The target is a putative GNAT family N-acyltransferase from Burkholderiaceae: MEWHCCEFEHLSSVDLYAILRARNAVLVVEDAHTHLDIDGKDADALHIFARVRDGNTVEIAAYARLLPGDDIDPEVVIDKVLTSEACRDDDTLERLIERALTAAHAAWPDVAVRTHVPAPRHAFYKRFGFRKAYGPYLEQGTPFIGLIRPVDRSAGALRNLLSRVASAPHASDTDTRTDSRVHNRLPTDTGVNR

The starting binder is a nanobody, numbered sequentially along its chain: EVQLVESGGGLVQAGGSLRLSCAASGFLPGILEMDWYRQAPGKQRVVVASITSGGSIYYSNSVKGRFTISRDNAKNTVYLQMNSLKPEDTAVYYCAAWVRLSRFLMTDYWGQGTQVTVSS

Co-folded model of the target and the binder:
């Protein structure tokens, strides 16, 4: 299992195909959630993934997408979180979230992180410093919540860099109807509880 | 570039202890996380323990309470103290680093591996 984080432009065609195949298999088919998964945001994102090479084939054991913030919603968004079925009874999902947070802080220091998950996953993400910021609301009958992890000024991957304090996220204004960017079936990607 | 050199593997009787070391050199400021993996015969390589640059520690359930990861920043060395060893712990143990090469590019670096064999 090999871990990578790179921009869209640096994905090989083989890795890009494997990522999109995994997202379709898990987030659309397995989750039984009809949506436009390839949503036009991938070109502007960081892609974090663990791959397993078997001969000439590449399989994705874990994946998450990091979207940079903008002037309205400044937080980095973690979405498209998934693990393969083979990696749901181990610590792969915890590893994925830890690495996604590490990569987000390394790429965008002093920026809070936002995600959107089914309500039952709140306790899992709370272990990583996420706090409920908005919700619940229904997505195809499933209650979801918005979570924000504030900037950690005392330690972490960036302890050598910054003393600047990021503003609290704009929880009530964070999703000018943009929750669709994070409403991507995180429930089945936690691997902890299906 | 980061280079990782493991040491401390060997043969030990069940119930015994070993201490693995991983010395890191090269582009040390780029290191975000140091990990211990193991690969048992015929199985996939799996994470055993990890420590981030910020000091956060993780253990797999199979070793929690028996293994301890630690770091000596002065020596750029990460250790795995393995106590109460079982035959099931027999594997090649690998040190790995999660490294930031540029703002938006991160990848793993791997050591050569060290064999641990636990006899009954």
């Amino acid at each position: 299992m090999e871990w990578h984080c790179c921009e869209f432009e640096h994905l090989s065609s083989v890795d890009l195909y494997a990522i999109l195949r995994a997202r379709n298999a898990v987030l659309v088919v397995e989750d039984a959630h009809t949506h436009l998964d390839i949503d036009g945001k991938d070109a502007d994102a960081l892609h974090i993934f663990a791959r397993v090479r078997d001969g000439n084939t590449v399989e994705i054991a874990a994946y998450a997408r990091l979207l940079p913030g903008d002037d309205i919603d400044p937080e980095v968004v973690i979405d498209k979180v998934l693990t393969s079925e083979a990696c749901r009874d181990d610590d792969t999902l915890e590893r994925l979230i830890e690495r996604a947070l590490t990569a987000a802080h390394a790429a965008w220091p002093d920026v809070a992180v936002r995600t959107h998950v089914p309500a039952p996953r709140h306790a899992f993400y709370k272990r990583f410093g996420f706090r409920k910021a908005y919700g619940p609301y229904l997505e195809q009958g499933t209650p979801f919540i918005g979570l924000i992890r504030p900037v950690d000024r005392s330690a972490g991957a960036l302890r050598n860099l910054l003393s600047r304090v990021a503003s609290a996220p704009h929880a009530s204004d964070t999703d000018t109807r943009t929750d669709s960017r994070v409403h991507n079936r995180l429930p089945t990607d936690t691997g902890v509880n299906r | 570039e980061v280079q990782l050199v493991e040491s401390g593997g060997g043969l030990v009787q069940a119930g015994g202890s070993l201490r693995l070391s991983c010395a890191a050199s090269g582009f040390l400021p780029g290191i975000l996380e140091m990990d211990w993996y193991r690969q048992a015969p015929g199985k996939q390589r799996v994470v055993v323990a990890s420590i981030t640059s910020g000091g956060s520690i993780y253990y797999s359930n199979s070793v929690k309470g028996r293994f301890t990861i630690s770091r000596d920043n002065a020596k750029n060395t990460v250790y795995l103290q393995m106590n109460s060893l079982k035959p099931e712990d027999t594997a090649v143990y690998y040190c790995a680093a999660w490294v930031r090469l540029s703002r938006f590019l991160m990848t793993d670096y791997w050591g050569q591996g060290t064999q641990v064999t636990v006899s009954s």

The site combines the target's first strand, Glu2 to Glu7, with a helix running from Glu94 to Ala107. The binder's CDR3 lies along the strand, while CDR1 and CDR2 face the helix and its charged residues. Every structure and binding effect described here comes from a computer model's prediction, with nothing measured. Each step edits the reference, the best binder so far, which at first is the starting design.

What happens with Met106 to Tyr and Asp108 to Tyr? Met106 pairs backbones with target Cys5 and touches Ala103; Asp108 hydrogen-bonds to target Trp3 and forms a salt bridge with Arg99. Predicted affinity falls sharply, and no reliable pose emerges. Two large rings may crowd the strand, though neither can be blamed alone.

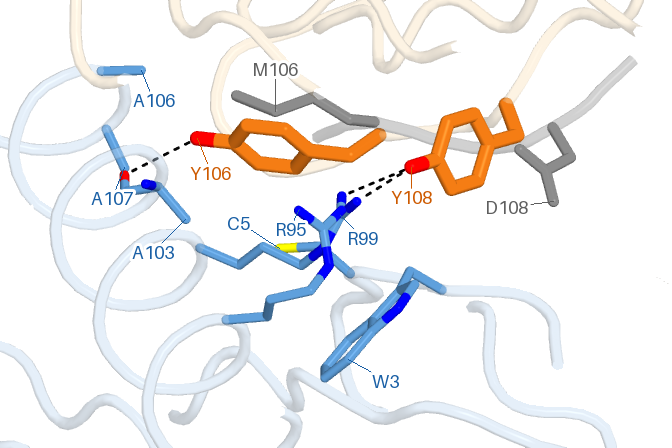
Met106 to Tyr and Asp108 to Tyr, with old side chains gray, new ones orange, and target residues, including Trp3, Cys5 and Arg99, blue. Each close-up shows one of several predicted models, with close polar atoms joined by dashes; a bond that most other predictions lack is treated as absent in the text.

How about Ser53 to Asp with Asp108 to Asn? Ser53 only grazes target Arg159, while Asp108 holds Trp3 and Arg99. The pair is predicted to be harmful. The binder shifts, Asp53 finds no steady partner, and Asn108 keeps target Trp3 without the salt bridge. Either edit could be responsible.

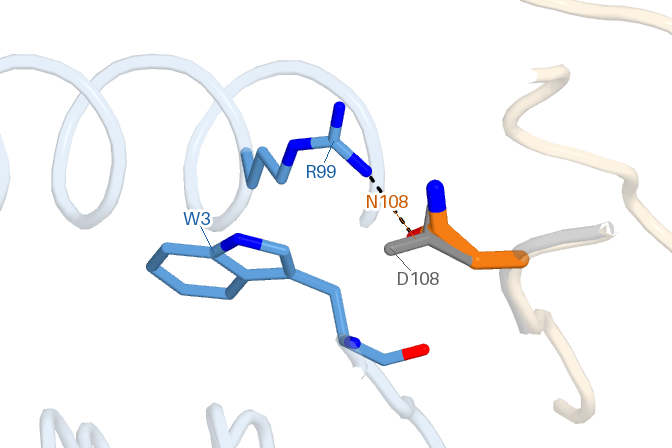
Asp108 to Asn near target Trp3 and Arg99, with the old binder laid onto the new pose.

What do Arg103 to Ile and Phe104 to Tyr do? Arg103 hydrogen-bonds to the backbone of target Ala107, and Phe104 nestles among target Glu7, Leu46, Ala107 and Trp108. This step is predicted to be very harmful, leaving the pose uncertain. Isoleucine cannot make a side-chain hydrogen bond, and a hydroxyl may suit that largely nonpolar pocket poorly.

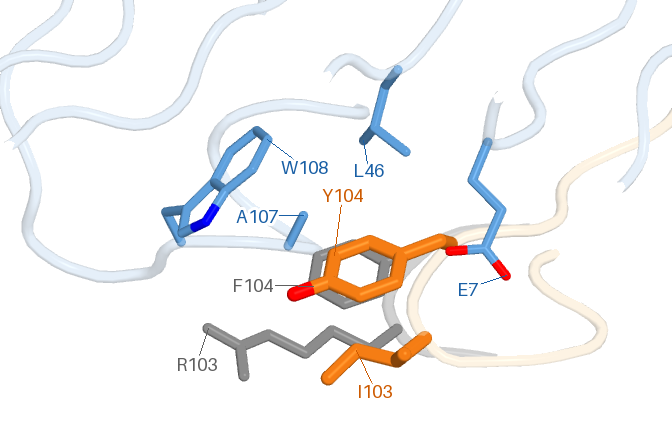
Arg103 to Ile and Phe104 to Tyr beside target Glu7, Leu46, Ala107 and Trp108.

And Met106 to His alone, where methionine rests on target Cys5 and Ala103? Predicted affinity drops steeply, with no dependable pose. Burying a polar ring against these small nonpolar residues may be costly in this design.

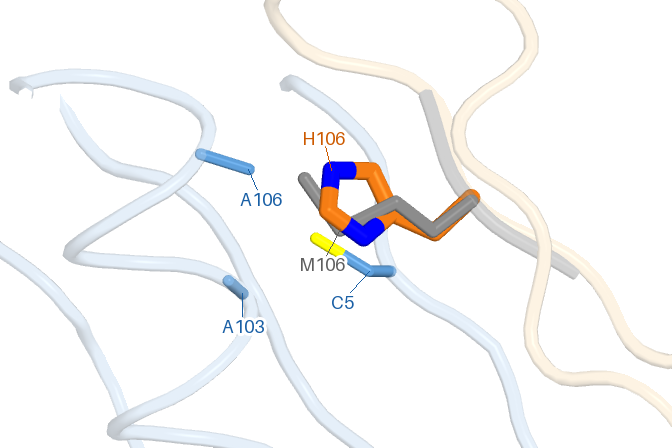
Met106 to His beside target Cys5, Ala103 and Ala106.

Where do Trp98 to Leu and Arg103 to Met lead? Trp98 spans target Trp3, His4, Cys5 and Arg99, and Arg103 holds target Ala107. They bring a large fall in predicted affinity, and the binder cannot be placed with confidence. Losing the broad ring, the hydrogen bond or both could explain it.

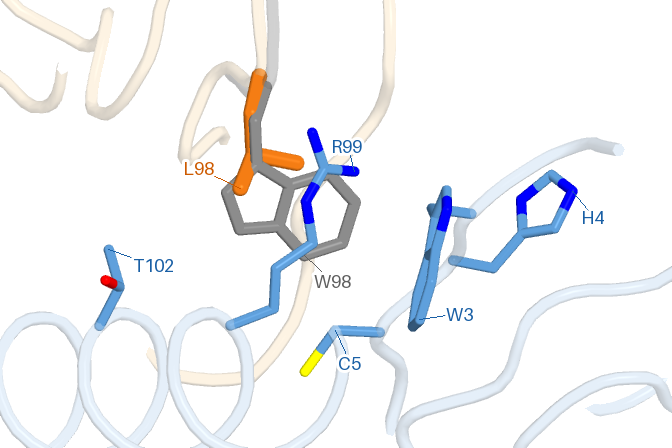
Trp98 to Leu, laid onto the earlier pose, near target Trp3, His4, Cys5 and Arg99.

What follows from Asp35 to Asn and Asp108 to Lys? Both aspartates form salt bridges with target Arg99, and Asp35 also pairs with target Arg95. The edits are predicted to be strongly harmful, and no clear pose results. Removing two negative charges while adding a positive one probably suits those arginines badly.

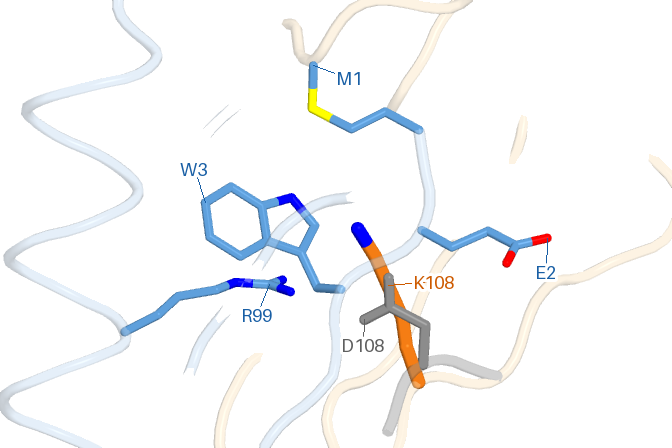
Asp108 to Lys, laid onto the earlier pose, near target Glu2, Trp3 and Arg99.

How does CDR1 respond to Leu32 to Pro? The leucine leans on target Thr102 and Ala106. Predicted affinity falls a long way, without a trustworthy pose. Proline may bend the loop as well as giving up nonpolar contact.

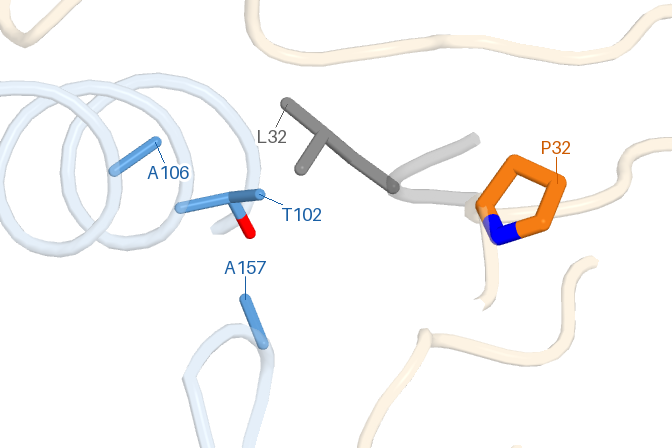
Leu32 to Pro, laid onto the earlier pose, near target Thr102 and Ala106.

What about Met106 to Gly with Thr107 to Val? Met106 covers target Cys5 and Ala103, while Thr107 just brushes target Trp3 and His4. The predicted harm is large, and the pose is unresolved. Glycine plausibly leaves a gap and loosens the strand, though valine may contribute.

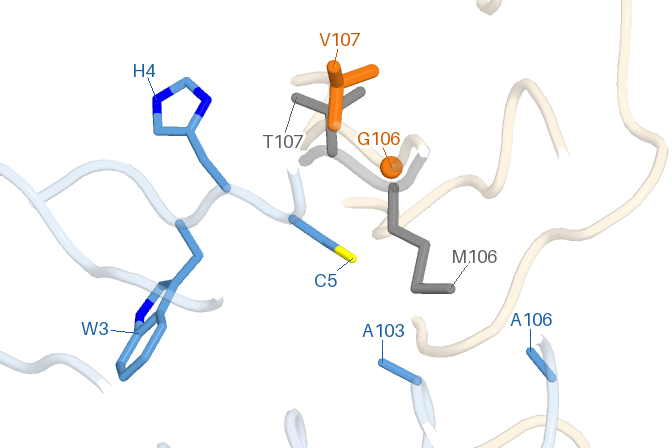
Met106 to Gly and Thr107 to Val near target Trp3, His4, Cys5 and Ala103.

How does Met106 to Phe fare on that same target patch, Cys5 and Ala103? It is predicted to be harmless but no gain, so the starting design remains the reference. Phe106 keeps the backbone pairing and packing and reaches target Ala106, while binder Asp108 loses its salt bridge. A nonpolar ring apparently fits.

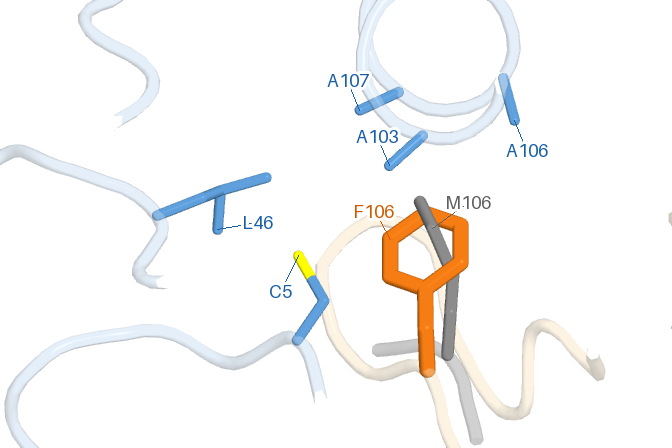
Met106 to Phe among target Cys5, Leu46, Ala103 and Ala106.

What comes of Trp98 to Glu, replacing the ring that lies across the target's strand and Arg99? Predicted affinity falls. The binder adopts a different pose, with Glu98 hydrogen-bonding to target His122 and forming salt bridges with Lys126 and Lys132. These apparently cannot make up for the original interface.

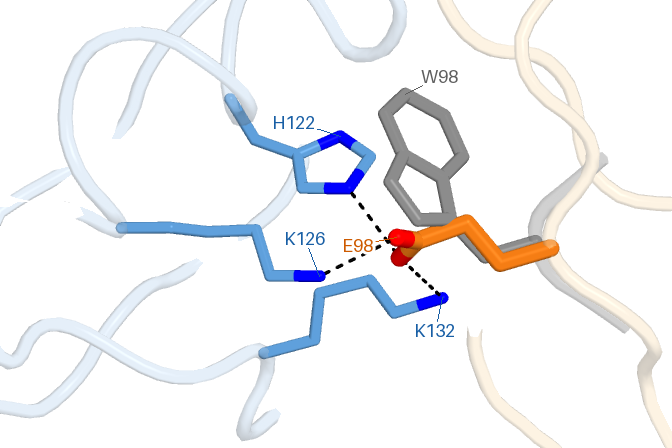
Trp98 to Glu near target His122, Lys126 and Lys132, with the old binder laid onto the new pose.

What would you expect from Tyr58 to Arg and Arg100 to Gln? Tyr58 hydrogen-bonds to target Asp91, and Arg100 to the backbone of target Ala106. The pair is predicted to be helpful and enters the reference. Arg58 lies against target Glu94 and forms a salt bridge with Glu98, while Gln100 preserves the backbone bond. Binder Glu33 also no longer sits close to target Glu98. Better charge matching is a plausible reason, though the edits are not tested separately.

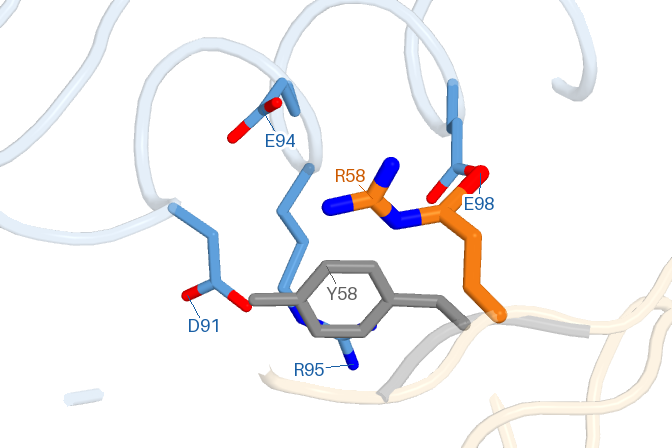
Tyr58 to Arg near target Asp91, Glu94, Arg95 and Glu98.

How does this reference take Met106 to His, with methionine still on target Cys5 and Ala103? Predicted affinity falls, so methionine stays. His106 keeps those contacts, but binder Leu32 loses its packing on target Ala106, and Gln100 its hydrogen bond there. The ring may unsettle its neighbours.

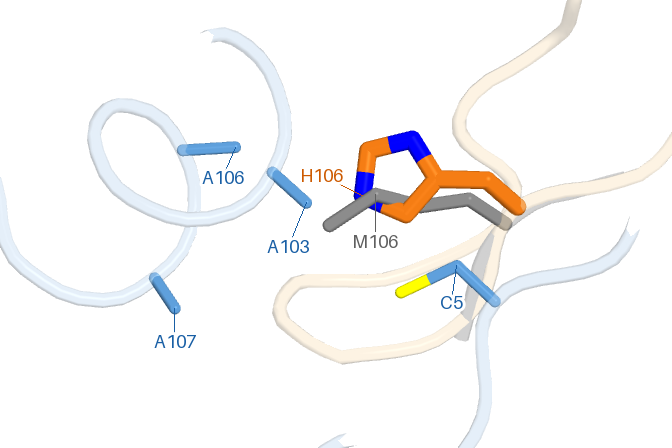
Met106 to His near target Cys5, Ala103, Ala106 and Ala107.

What of Glu33 to Ile with Leu105 to Glu? Glu33 forms salt bridges with target Arg95 and Arg99; Leu105 now only skims target Cys5 and Cys6. Predicted affinity rises, and both edits are carried forward. In a shifted pose, Ile33 rests on target Glu98, Arg99 and Thr102, binder Trp98 gains a hydrogen bond to Thr102, and Glu105 makes little contact. Packing on the carbon stems of charged side chains may outweigh the lost bridges, but either edit could contribute.

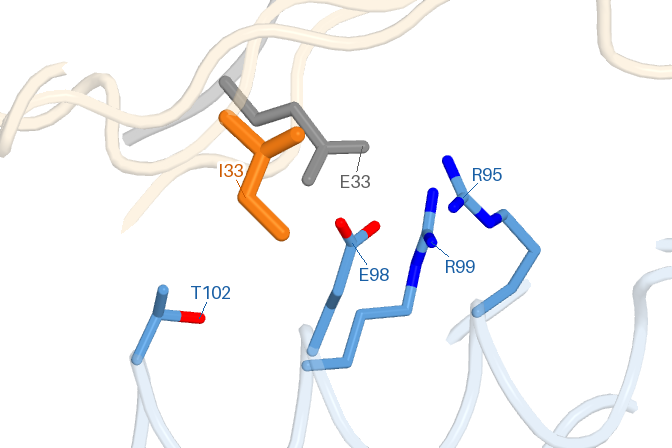
Glu33 to Ile near target Arg95, Glu98, Arg99 and Thr102.

Where do Ser50 to Lys and Glu105 to Phe take us? The old residues scarcely reach target Glu98 and Cys5, respectively. The step is predicted to be very harmful. Lys50 forms a salt bridge with target Glu98 and Phe105 meets Cys6, while the pose moves and binder Val47 leaves target Arg95. These contacts do not readily explain so large a loss.

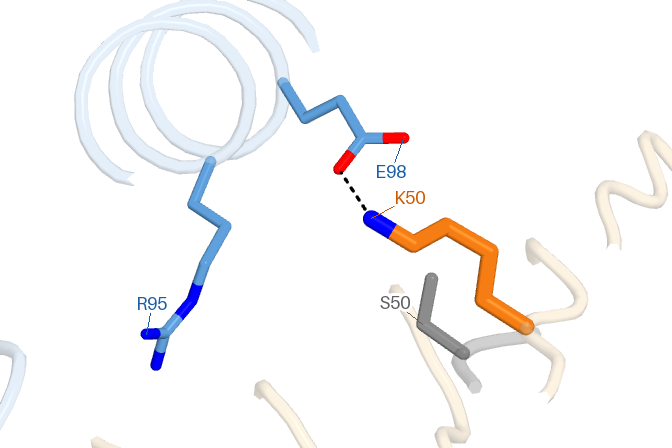
Ser50 to Lys near target Arg95 and Glu98.

What does Met106 to His do with Ile33 and Glu105 in place? Methionine still contacts target Cys5 and Ala103. Predicted affinity hardly changes, and the reference stands. His106 keeps those contacts as the pose shifts; binder Trp98 gains a hydrogen bond to target Trp3, while Arg58 loses its salt bridge. Histidine's cost seems to depend on the surrounding interface.

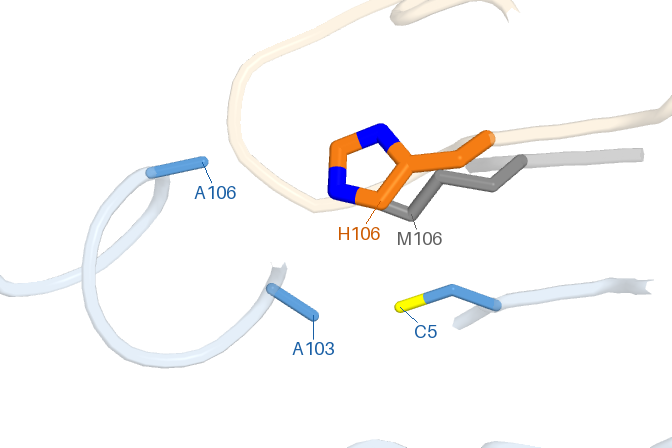
Met106 to His against target Cys5, Ala103 and Ala106.

And Trp98 to Val with Asp108 to Met? Trp98 links the target's strand to Arg99 and Thr102, while Asp108 now pairs backbones with target Trp3. Together they are predicted to be harmful. Val98 reaches only target Cys5, and Met108 lies on Trp3 and His4 without the hydrogen bond. The shifted binder gains framework contacts but loses some on the helix, perhaps because valine is too small to span the site.

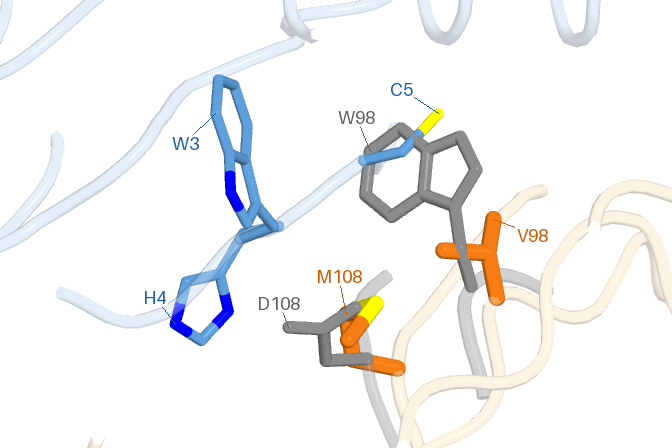
Trp98 to Val and Asp108 to Met near target Trp3, His4 and Cys5, with the old binder laid onto the new pose.

What does Asp108 to Asn do alone? Here the aspartate holds target Trp3 and has no salt bridge to Arg99. Predicted affinity rises, and the edit is kept. Asn108 hydrogen-bonds to the backbone of target Trp3, as binder Trp98 now does too. Shedding an unpaired charge may help; when this edit accompanied Ser53 to Asp, there was still a bridge to lose.

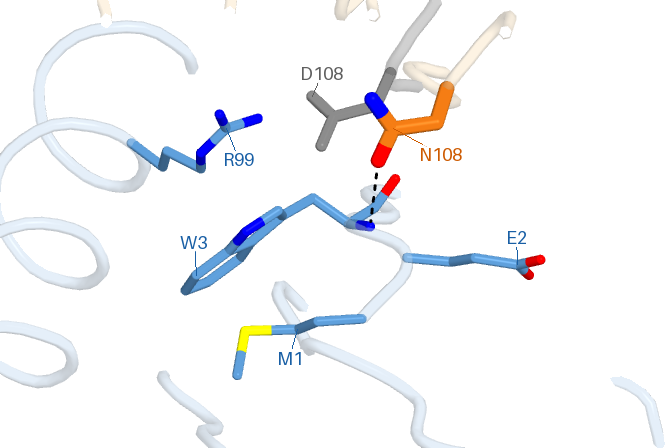
Asp108 to Asn near target Met1, Glu2, Trp3 and Arg99.

The best design carries Glu33 to Ile, Tyr58 to Arg, Arg100 to Gln, Leu105 to Glu and Asp108 to Asn. Its interface is confidently modelled, and its predicted affinity is far above that of the start.

Its sequence is: EVQLVESGGGLVQAGGSLRLSCAASGFLPGILIMDWYRQAPGKQRVVVASITSGGSIRYSNSVKGRFTISRDNAKNTVYLQMNSLKPEDTAVYYCAAWVQLSRFEMTNYWGQGTQVTVSS

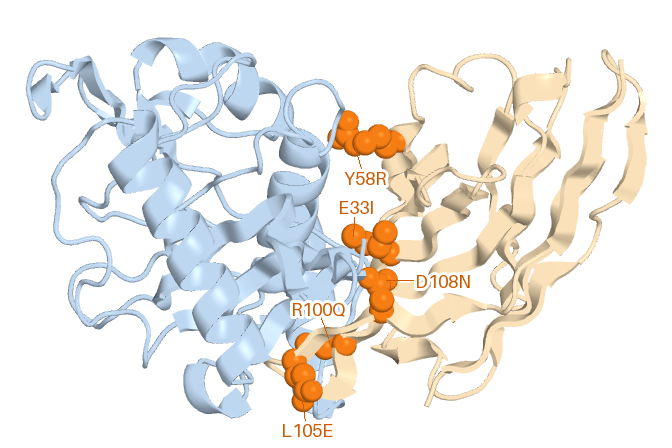
The final complex, with the target pale blue, the binder pale orange and side chains that differ from the start as orange spheres.

So what does this target want? The predictions favor a CDR3 that hydrogen-bonds along the target's strand, with broad Trp98 spanning strand and helix, methionine or phenylalanine at 106, and neutral Asn108 once its salt bridge is gone. They also favor keeping binder Leu32 against the helix and, on evidence from paired edits only, Asp35 by target Arg99, and Arg103 and Phe104 around target Ala107. Nonpolar Ile33 and long, basic Arg58 appear to suit the helix's charged stretch, although each arrives with another edit and Arg58 ends up packing there without its salt bridge.

The predictions discourage small or acidic residues at binder position 98, proline at 32 and, in most settings tried, histidine at 106. Glycine or tyrosine at 106, bulky or basic residues at 108, and lysine at 50 are suspect from paired edits. A new salt bridge alone is no assurance of higher predicted affinity.